Scientist: What is the target?

Colleague: An Arm DNA-binding domain-containing protein from Gammaproteobacteria, possibly just one domain of it. The site spans strands, loops and a neighbouring helix. Structures and binding outcomes here are all computed, and none is an experimental finding.

Scientist: The target sequence is: MPRLAIPLSDLKCRTAKPRDRAYKLFDGGGMYLYVAPSGSKTWRLRYFKLNGKEGTLIIGKYPIVSLAVARTKRDEAKALLLDNLDPMEEKQKAKIAAQRASLLFETVA

The starting binder, a nanobody numbered sequentially along its chain, is: QVQLQESGGGLVQAGGSLRLSCAASGSISDLYFMTWYRQAPGKQREWVATMNSRGRTGYASSVEGRFTLSRDNAKNTVYLQMNSLKPEDTAVYYCNLKQDGVQYWGQGTQVTVSS

This is the structural model for those sequences.
Amino acid sequence: MPRLAIPLSDLKCRTAKPRDRAYKLFDGGGMYLYVAPSGSKTWRLRYFKLNGKEGTLIIGKYPIVSLAVARTKRDEAKALLLDNLDPMEEKQKAKIAAQRASLLFETVA
Amino acid sequence: QVQLQESGGGLVQAGGSLRLSCAASGSISDLYFMTWYRQAPGKQREWVATMNSRGRTGYASSVEGRFTLSRDNAKNTVYLQMNSLKPEDTAVYYCNLKQDGVQYWGQGTQVTVSS
Repeated sequence: MPRLAIPLSDLKCRTAKPRDRAYKLFDGGGMYLYVAPSGSKTWRLRYFKLNGKEGTLIIGKYPIVSLAVARTKRDEAKALLLDNLDPMEEKQKAKIAAQRASLLFETVA
Repeated sequence: QVQLQESGGGLVQAGGSLRLSCAASGSISDLYFMTWYRQAPGKQREWVATMNSRGRTGYASSVEGRFTLSRDNAKNTVYLQMNSLKPEDTAVYYCNLKQDGVQYWGQGTQVTVSS
């Protein structure tokens, strides 16, 4: 029998309880909910690159970022990877561009 | 759920060529990375080359210009053409498939380059 990733449900995400050590609940496609001992729940995506290395994209915190939204962001990251773009680097570029726009408005004001 | 079969290893003199094959069977994702690693005795396993599902490639600097990845139209077999082989290329070469946050490994094939 092939090893299948059983997709998460919102109920499973919501009711997941912290443990003594952090653990992962896998949704598929490399995405998982990271449950910290503090009770914090964070969507993360483990992905691979053309240089033989891997990365981890932090998508956002549950429940602010829902399961459905997390899946959408995973699929967006997958599309970037198909084009040999690093999702973390693309996120960083967008963050820097937003910071520059903010500084420009501050200077003009 | 992925099985990998390497072939094409052997003994060759320095300056010669070999072509390695890696055939994948099982559940292949629409985003994957077919990778070659190598490991010489007493050394750490090192990354050699990777091809993604769209055919884009990356090479380690030690092999760039000498090694070339290609893929069969069947899409489940990747080839590593190794030209201008040097004794330092002697290693067990492992095929690796990365998809959906996990990795799969073949058993390896020995490449020996004599001086």

What consequence does T57F+G101M in the binder have for binding?

Colleague: Predicted binding becomes far weaker, with no reliable pose. In the baseline, our best design so far, T57 in CDR2 grazes target L50, and G101 in CDR3 hydrogen-bonds through its backbone to target R46. Either larger side chain might crowd the interface, but their effects can't be separated.

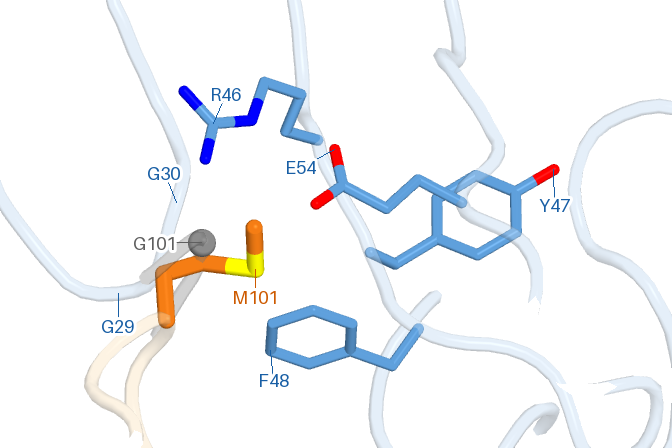
G101M near target R46, F48 and E54, with the old side chain gray, the new one orange and target residues blue. Only one of the repeated predictions is pictured each time, with dashes for its possible hydrogen bonds; only those that persist from model to model count as bonds in the text.

Scientist: After F33I+R54Y, does the binder hold the target more or less avidly?

Colleague: Far less avidly, the prediction suggests, and its placement becomes uncertain. F33 in CDR1 lies against target F48, K49 and L50, while R54 in CDR2 touches target L82 and forms a salt bridge with D83. The pair removes both an aromatic ring and a positive charge, and either could matter.

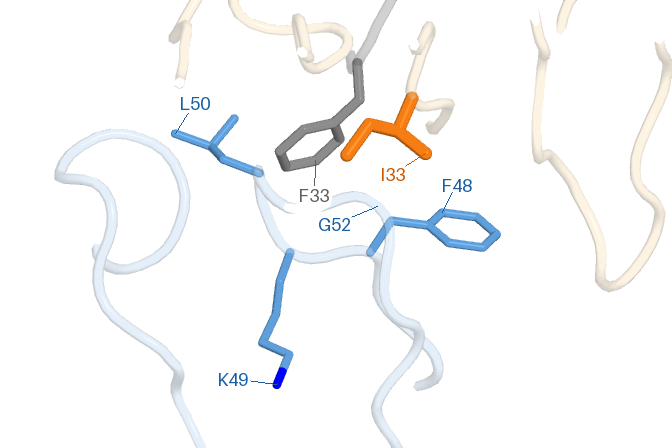
F33I with target F48, K49, L50 and G52.

Scientist: Would you expect S29P+T57Y to help the binder engage?

Colleague: No, it should hinder engagement greatly; no convincing complex emerges. Binder S29 only brushes target K78, as T57 does target L50, so lost contacts explain little. Proline might distort CDR1, or tyrosine might not fit.

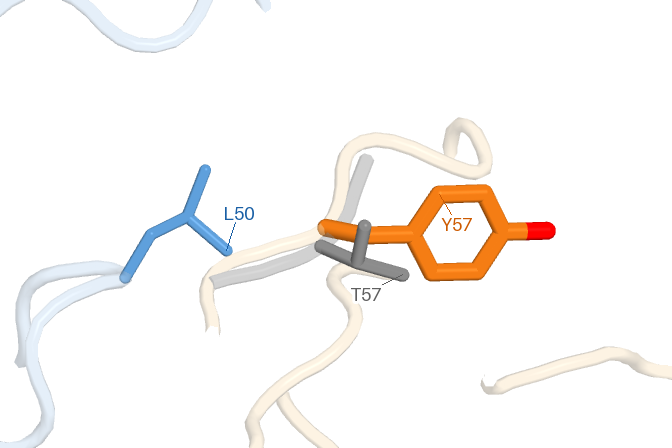
T57Y beside target L50.

Scientist: What does F33Y do to binding?

Colleague: Predicted binding becomes stronger, and this variant becomes the baseline. The ring stays against target F48, K49 and L50, and the residue gains a hydrogen bond to the F48 backbone. The added hydroxyl apparently supplies a polar anchor without sacrificing the packing.

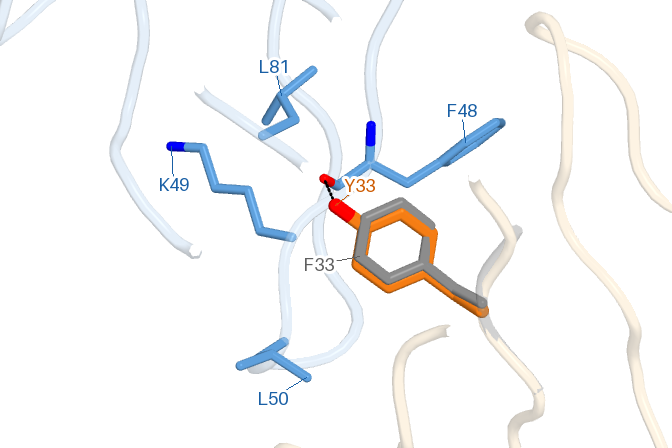
F33Y with target F48, K49, L50 and L81.

Scientist: Is binding more or less avid with N52I?

Colleague: Less avid, as modelled. This CDR2 side chain moves from target L50 to L82, while binder T50 gains a hydrogen bond to the target's L50 backbone. Those contacts don't explain the decline, though the position may prefer a polar side chain.

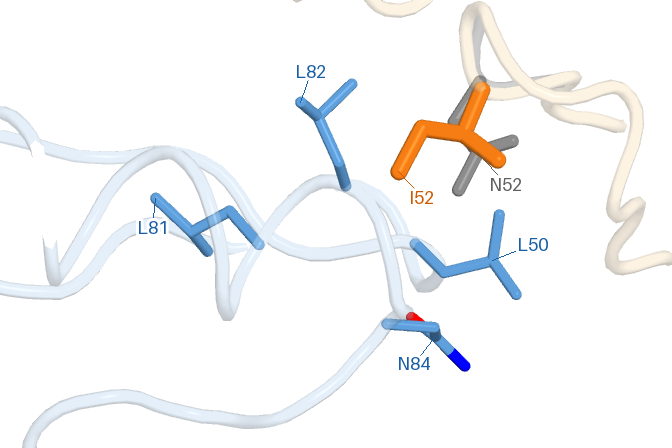
N52I among target L50, L81, L82 and N84.

Scientist: Should S29W+K98V help?

Colleague: No, it is predicted to hinder engagement badly. W29 finds no lasting contact, and V98 in CDR3 touches target F48 as lysine does. Elsewhere, binder Y33 loses target K49, binder N52 loses target L50, and binder D100 trades its backbone hydrogen bond with target G30 for a bond to the G29 backbone. The damage seems distributed across the interface.

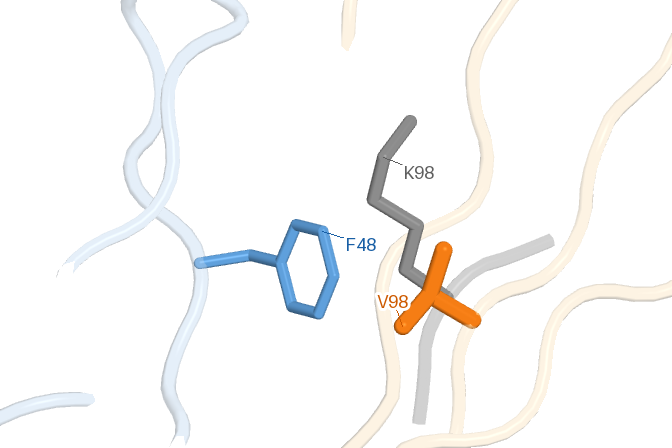
K98V beside target F48.

Scientist: What is the consequence of L31K?

Colleague: Computed binding becomes much weaker, without a dependable pose. L31 in CDR1 nestles against K78, L81 and L82 on the target helix. Lysine probably fails by bringing charge into a greasy patch, next to the target's own positive K78.

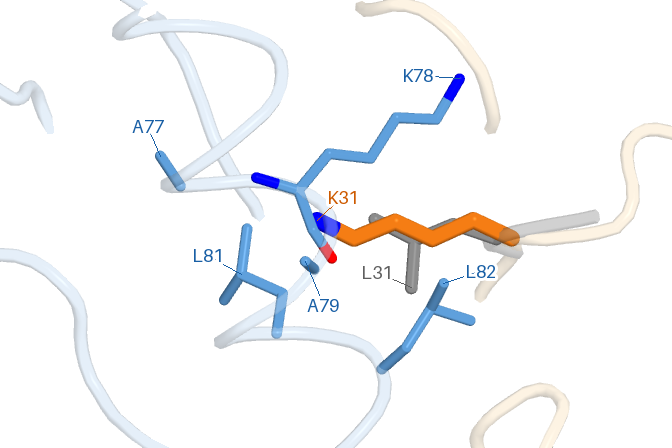
L31K laid onto the earlier design's pose, with target K78, L81 and L82.

Scientist: Does K98L make the binder more or less avid?

Colleague: Much less, according to the prediction. Leucine keeps the contact with target F48, and binder W47 gains one with target L50. But the contacts from binder Y33, N52 and D100 to target K49, L50 and G30, respectively, disappear, just as with S29W+K98V. Lysine may help hold the surrounding interface in position.

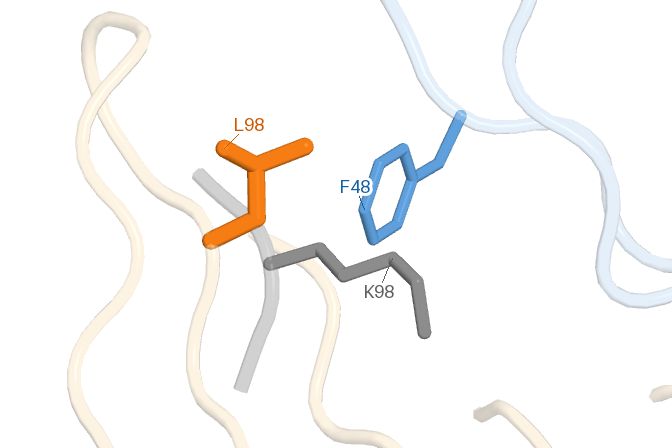
K98L beside target F48.

Scientist: Would you expect G58F to improve engagement?

Colleague: No, it should be a severe hindrance, and the binder can't be placed with confidence. G58 in CDR2 just skims target L50. There may be no room for a ring, or the backbone may need glycine's flexibility.

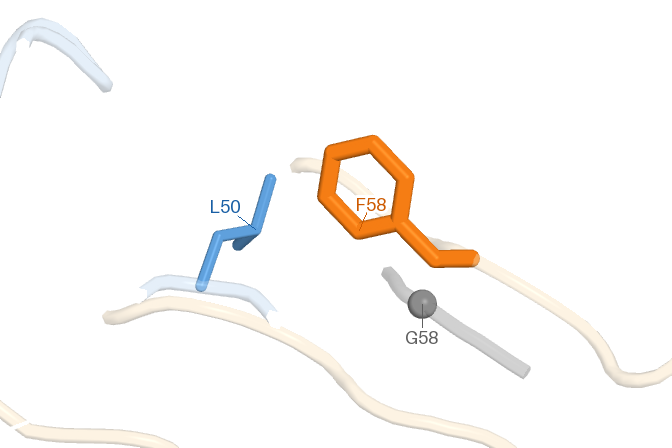
G58F near target L50.

Scientist: How does R54Y alone affect binding?

Colleague: Predicted binding weakens. Tyrosine still rests against target L82, but loses arginine's hydrogen bond to that residue's backbone and its salt bridge with target D83. Packing alone seems a poor replacement for those polar interactions.

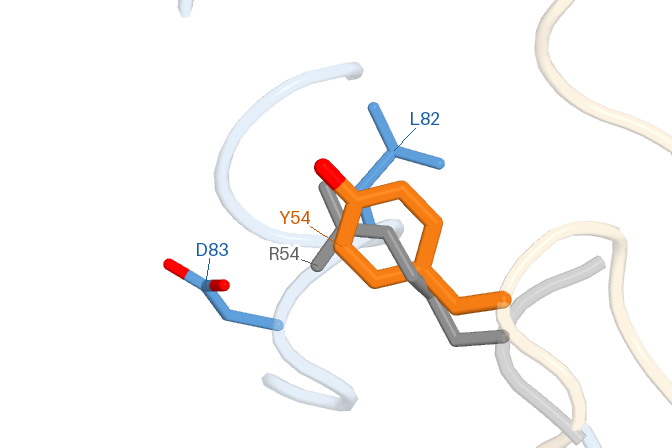
R54Y with target L82 and D83.

Scientist: After T50S, is binding more or less avid?

Colleague: More avid in the model, so the baseline now includes S50. This CDR2 serine keeps touching target L50 and adds a hydrogen bond to its backbone. Binder N52 leaves target L50 to bond with the L82 backbone, and binder R56 gains a salt bridge with target D83. Dropping a methyl group may let the loop settle more comfortably.

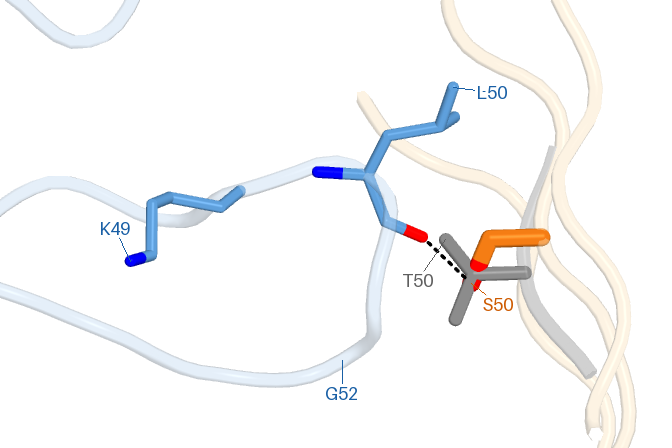
T50S with target K49, L50 and G52.

Scientist: Should S50T+R56Y help the binder?

Colleague: No, predicted engagement seems about the same, and the baseline stays. Threonine gives up the hydrogen bond to target L50. Y56 loses the salt bridge but lies against target D83 and N84, while binder N52 gains a bond to the target's L81 backbone. Gains and losses may cancel.

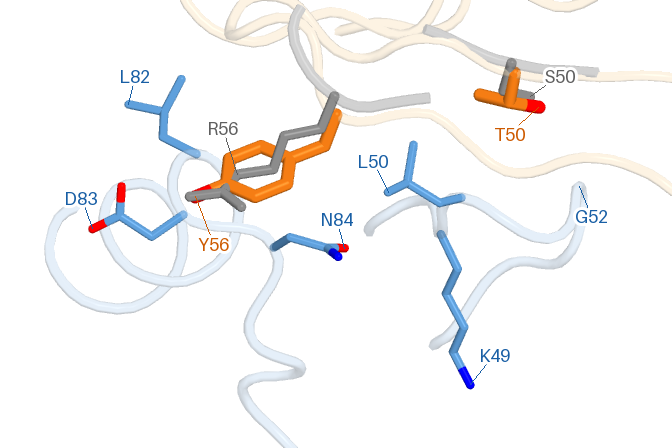
S50T+R56Y with target L50, D83 and N84.

Scientist: What follows from N52Q+V102Q?

Colleague: Predicted binding strengthens, and both substitutions enter the baseline. Q52 hydrogen-bonds to the backbones of target L81 and L82, where asparagine reaches only L82. Position 102 in CDR3 grazes target F48 either way, and binder R56 swaps its bridge to target D83 for contact with N84. Glutamine's longer reach at 52 is a plausible cause, but neither substitution is tested alone.

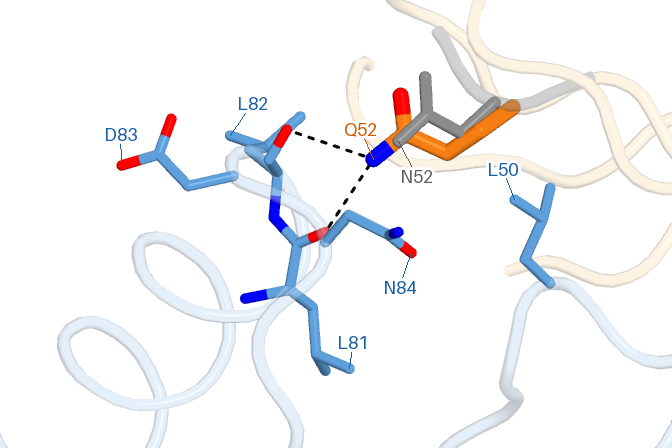
N52Q with target L81, L82, D83 and N84.

Scientist: On this baseline, does L31K give more or less avid binding?

Colleague: Far less avid in the prediction, again with no trustworthy pose. The gains in CDR2 apparently can't compensate for losing leucine's fit against target K78, L81 and L82.

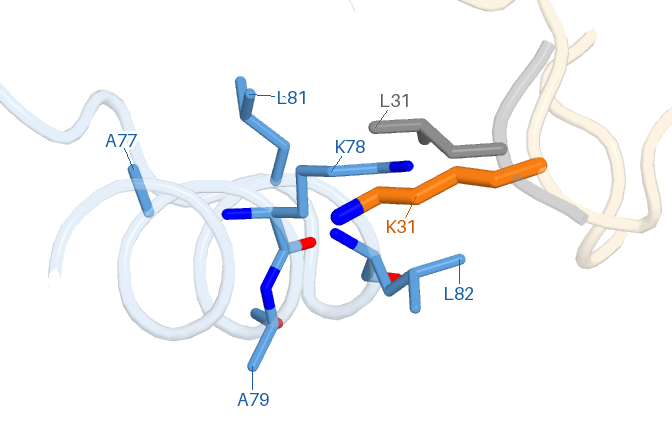
L31K superimposed on the earlier design's pose, with target K78, L81 and L82.

Scientist: Would you expect K98P to help?

Colleague: No, it should hinder engagement. Proline still touches target F48, but binder S50 loses its hydrogen bond to target L50. As with valine and leucine, the local contact survives while something else slips, suggesting that lysine contributes more than packing.

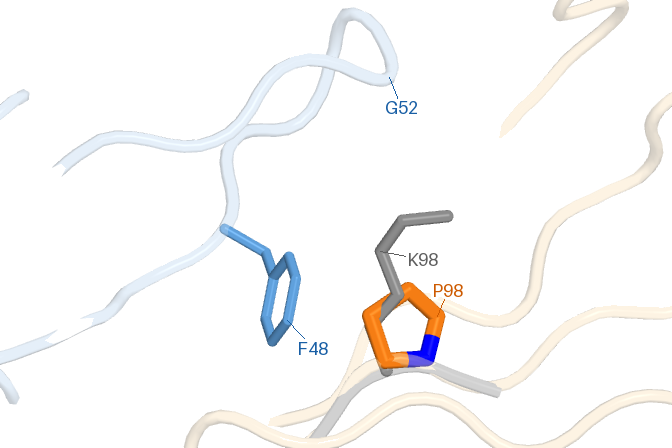
K98P with target F48 and G52.

Scientist: What consequence does Y104L have?

Colleague: Essentially none; predicted binding is about the same, so the baseline keeps tyrosine. Neither side chain at this CDR3 position maintains contact with the target, which probably explains the tolerance.

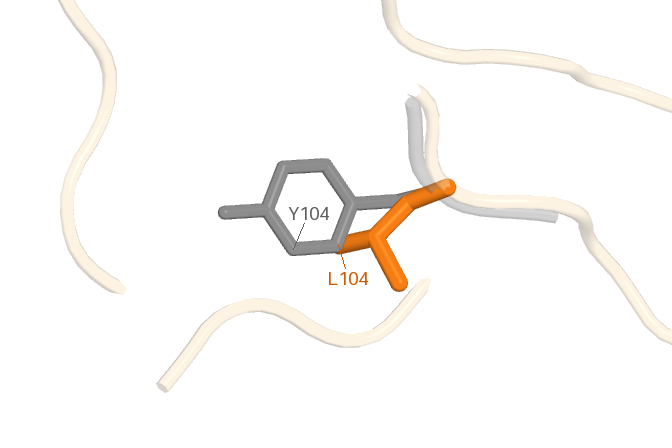
Y104L, with no target residue close enough to be drawn.

Scientist: Is the binder more or less avid after Y33S?

Colleague: Far less, by prediction, and it adopts a different pose. Serine hydrogen-bonds to target D83, whereas tyrosine covers target F48, K49 and L50 and bonds to the F48 backbone. A hydroxyl without the ring seems unable to anchor the original arrangement.

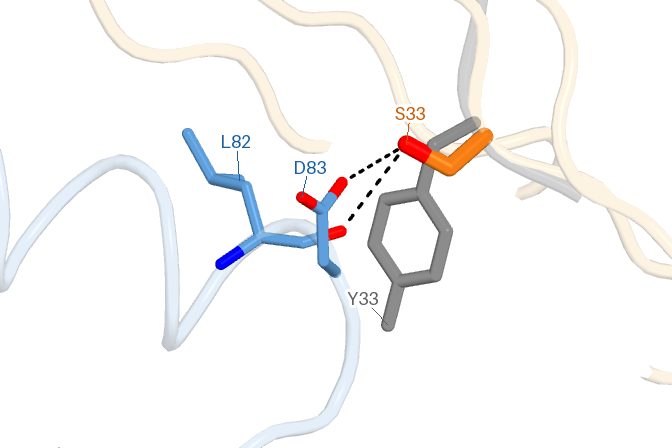
Y33S with target L82 and D83, the old binder laid onto the new pose.

Scientist: Should L31D+S50G aid engagement?

Colleague: No, it is expected to hinder it greatly. D31 only skims target K78 and L82, and G50 loses the hydrogen bond and most contact with target L50. The salt bridges from binder D30 to target K78 and binder R54 to target D83 also vanish. New contacts from binder W47 to target L50, and binder K98 to target G52, don't compensate. Either substitution could be responsible.

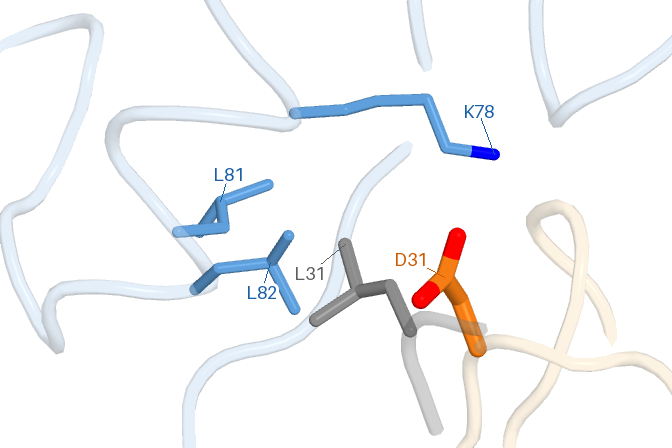
L31D with target K78, L81 and L82.

Scientist: What does D30V do to binding?

Colleague: Predicted binding is about unchanged, and the baseline stays. This CDR1 position loses its salt bridge with target K78, and valine merely brushes target L82. The bridge seems dispensable, perhaps because water competes for both charges.

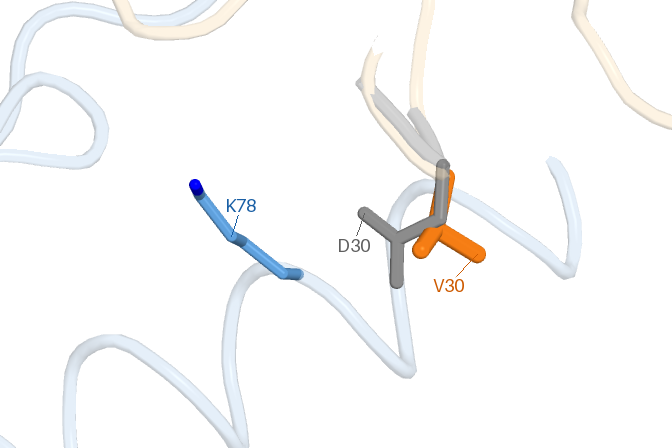
D30V near target K78.

Scientist: Which design is best overall?

Colleague: The one carrying F33Y+T50S+N52Q+V102Q, with a confidently modelled interface and far better predicted binding than the start. Its sequence is: QVQLQESGGGLVQAGGSLRLSCAASGSISDLYYMTWYRQAPGKQREWVASMQSRGRTGYASSVEGRFTLSRDNAKNTVYLQMNSLKPEDTAVYYCNLKQDGQQYWGQGTQVTVSS

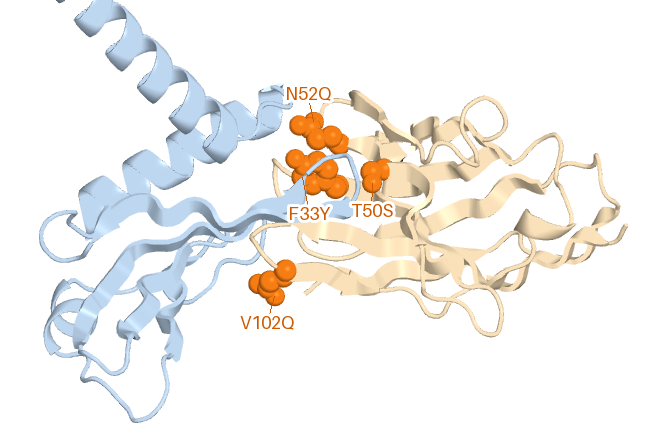
The final complex, target pale blue and binder pale orange, with side chains that differ from the start as orange spheres.

Scientist: So what does this target want from a binder?

Colleague: The predictions favor nonpolar packing supported by hydrogen bonds to the target's backbone. That means leucine at binder 31 against the target helix, and tyrosine at 33 across target F48, K49 and L50. In CDR2 they favor a small serine at 50 for the target's L50 backbone, arginine at 54 for target D83, and probably glutamine at 52 for the L81 and L82 backbones. Lysine is preferred at binder 98, beside target F48. Binder Y37, W47, D100, G101 and Q103 complete the interface, though none is tested alone.

Binder positions 30 and 104 look tolerant. The predictions argue against charge at 31, losing the ring at 33, isoleucine at 52, tyrosine at 54, nonpolar replacements at 98 and a bulky ring at 58. Large residues at 57 and 101 are suspect too, though they appear only in paired substitutions.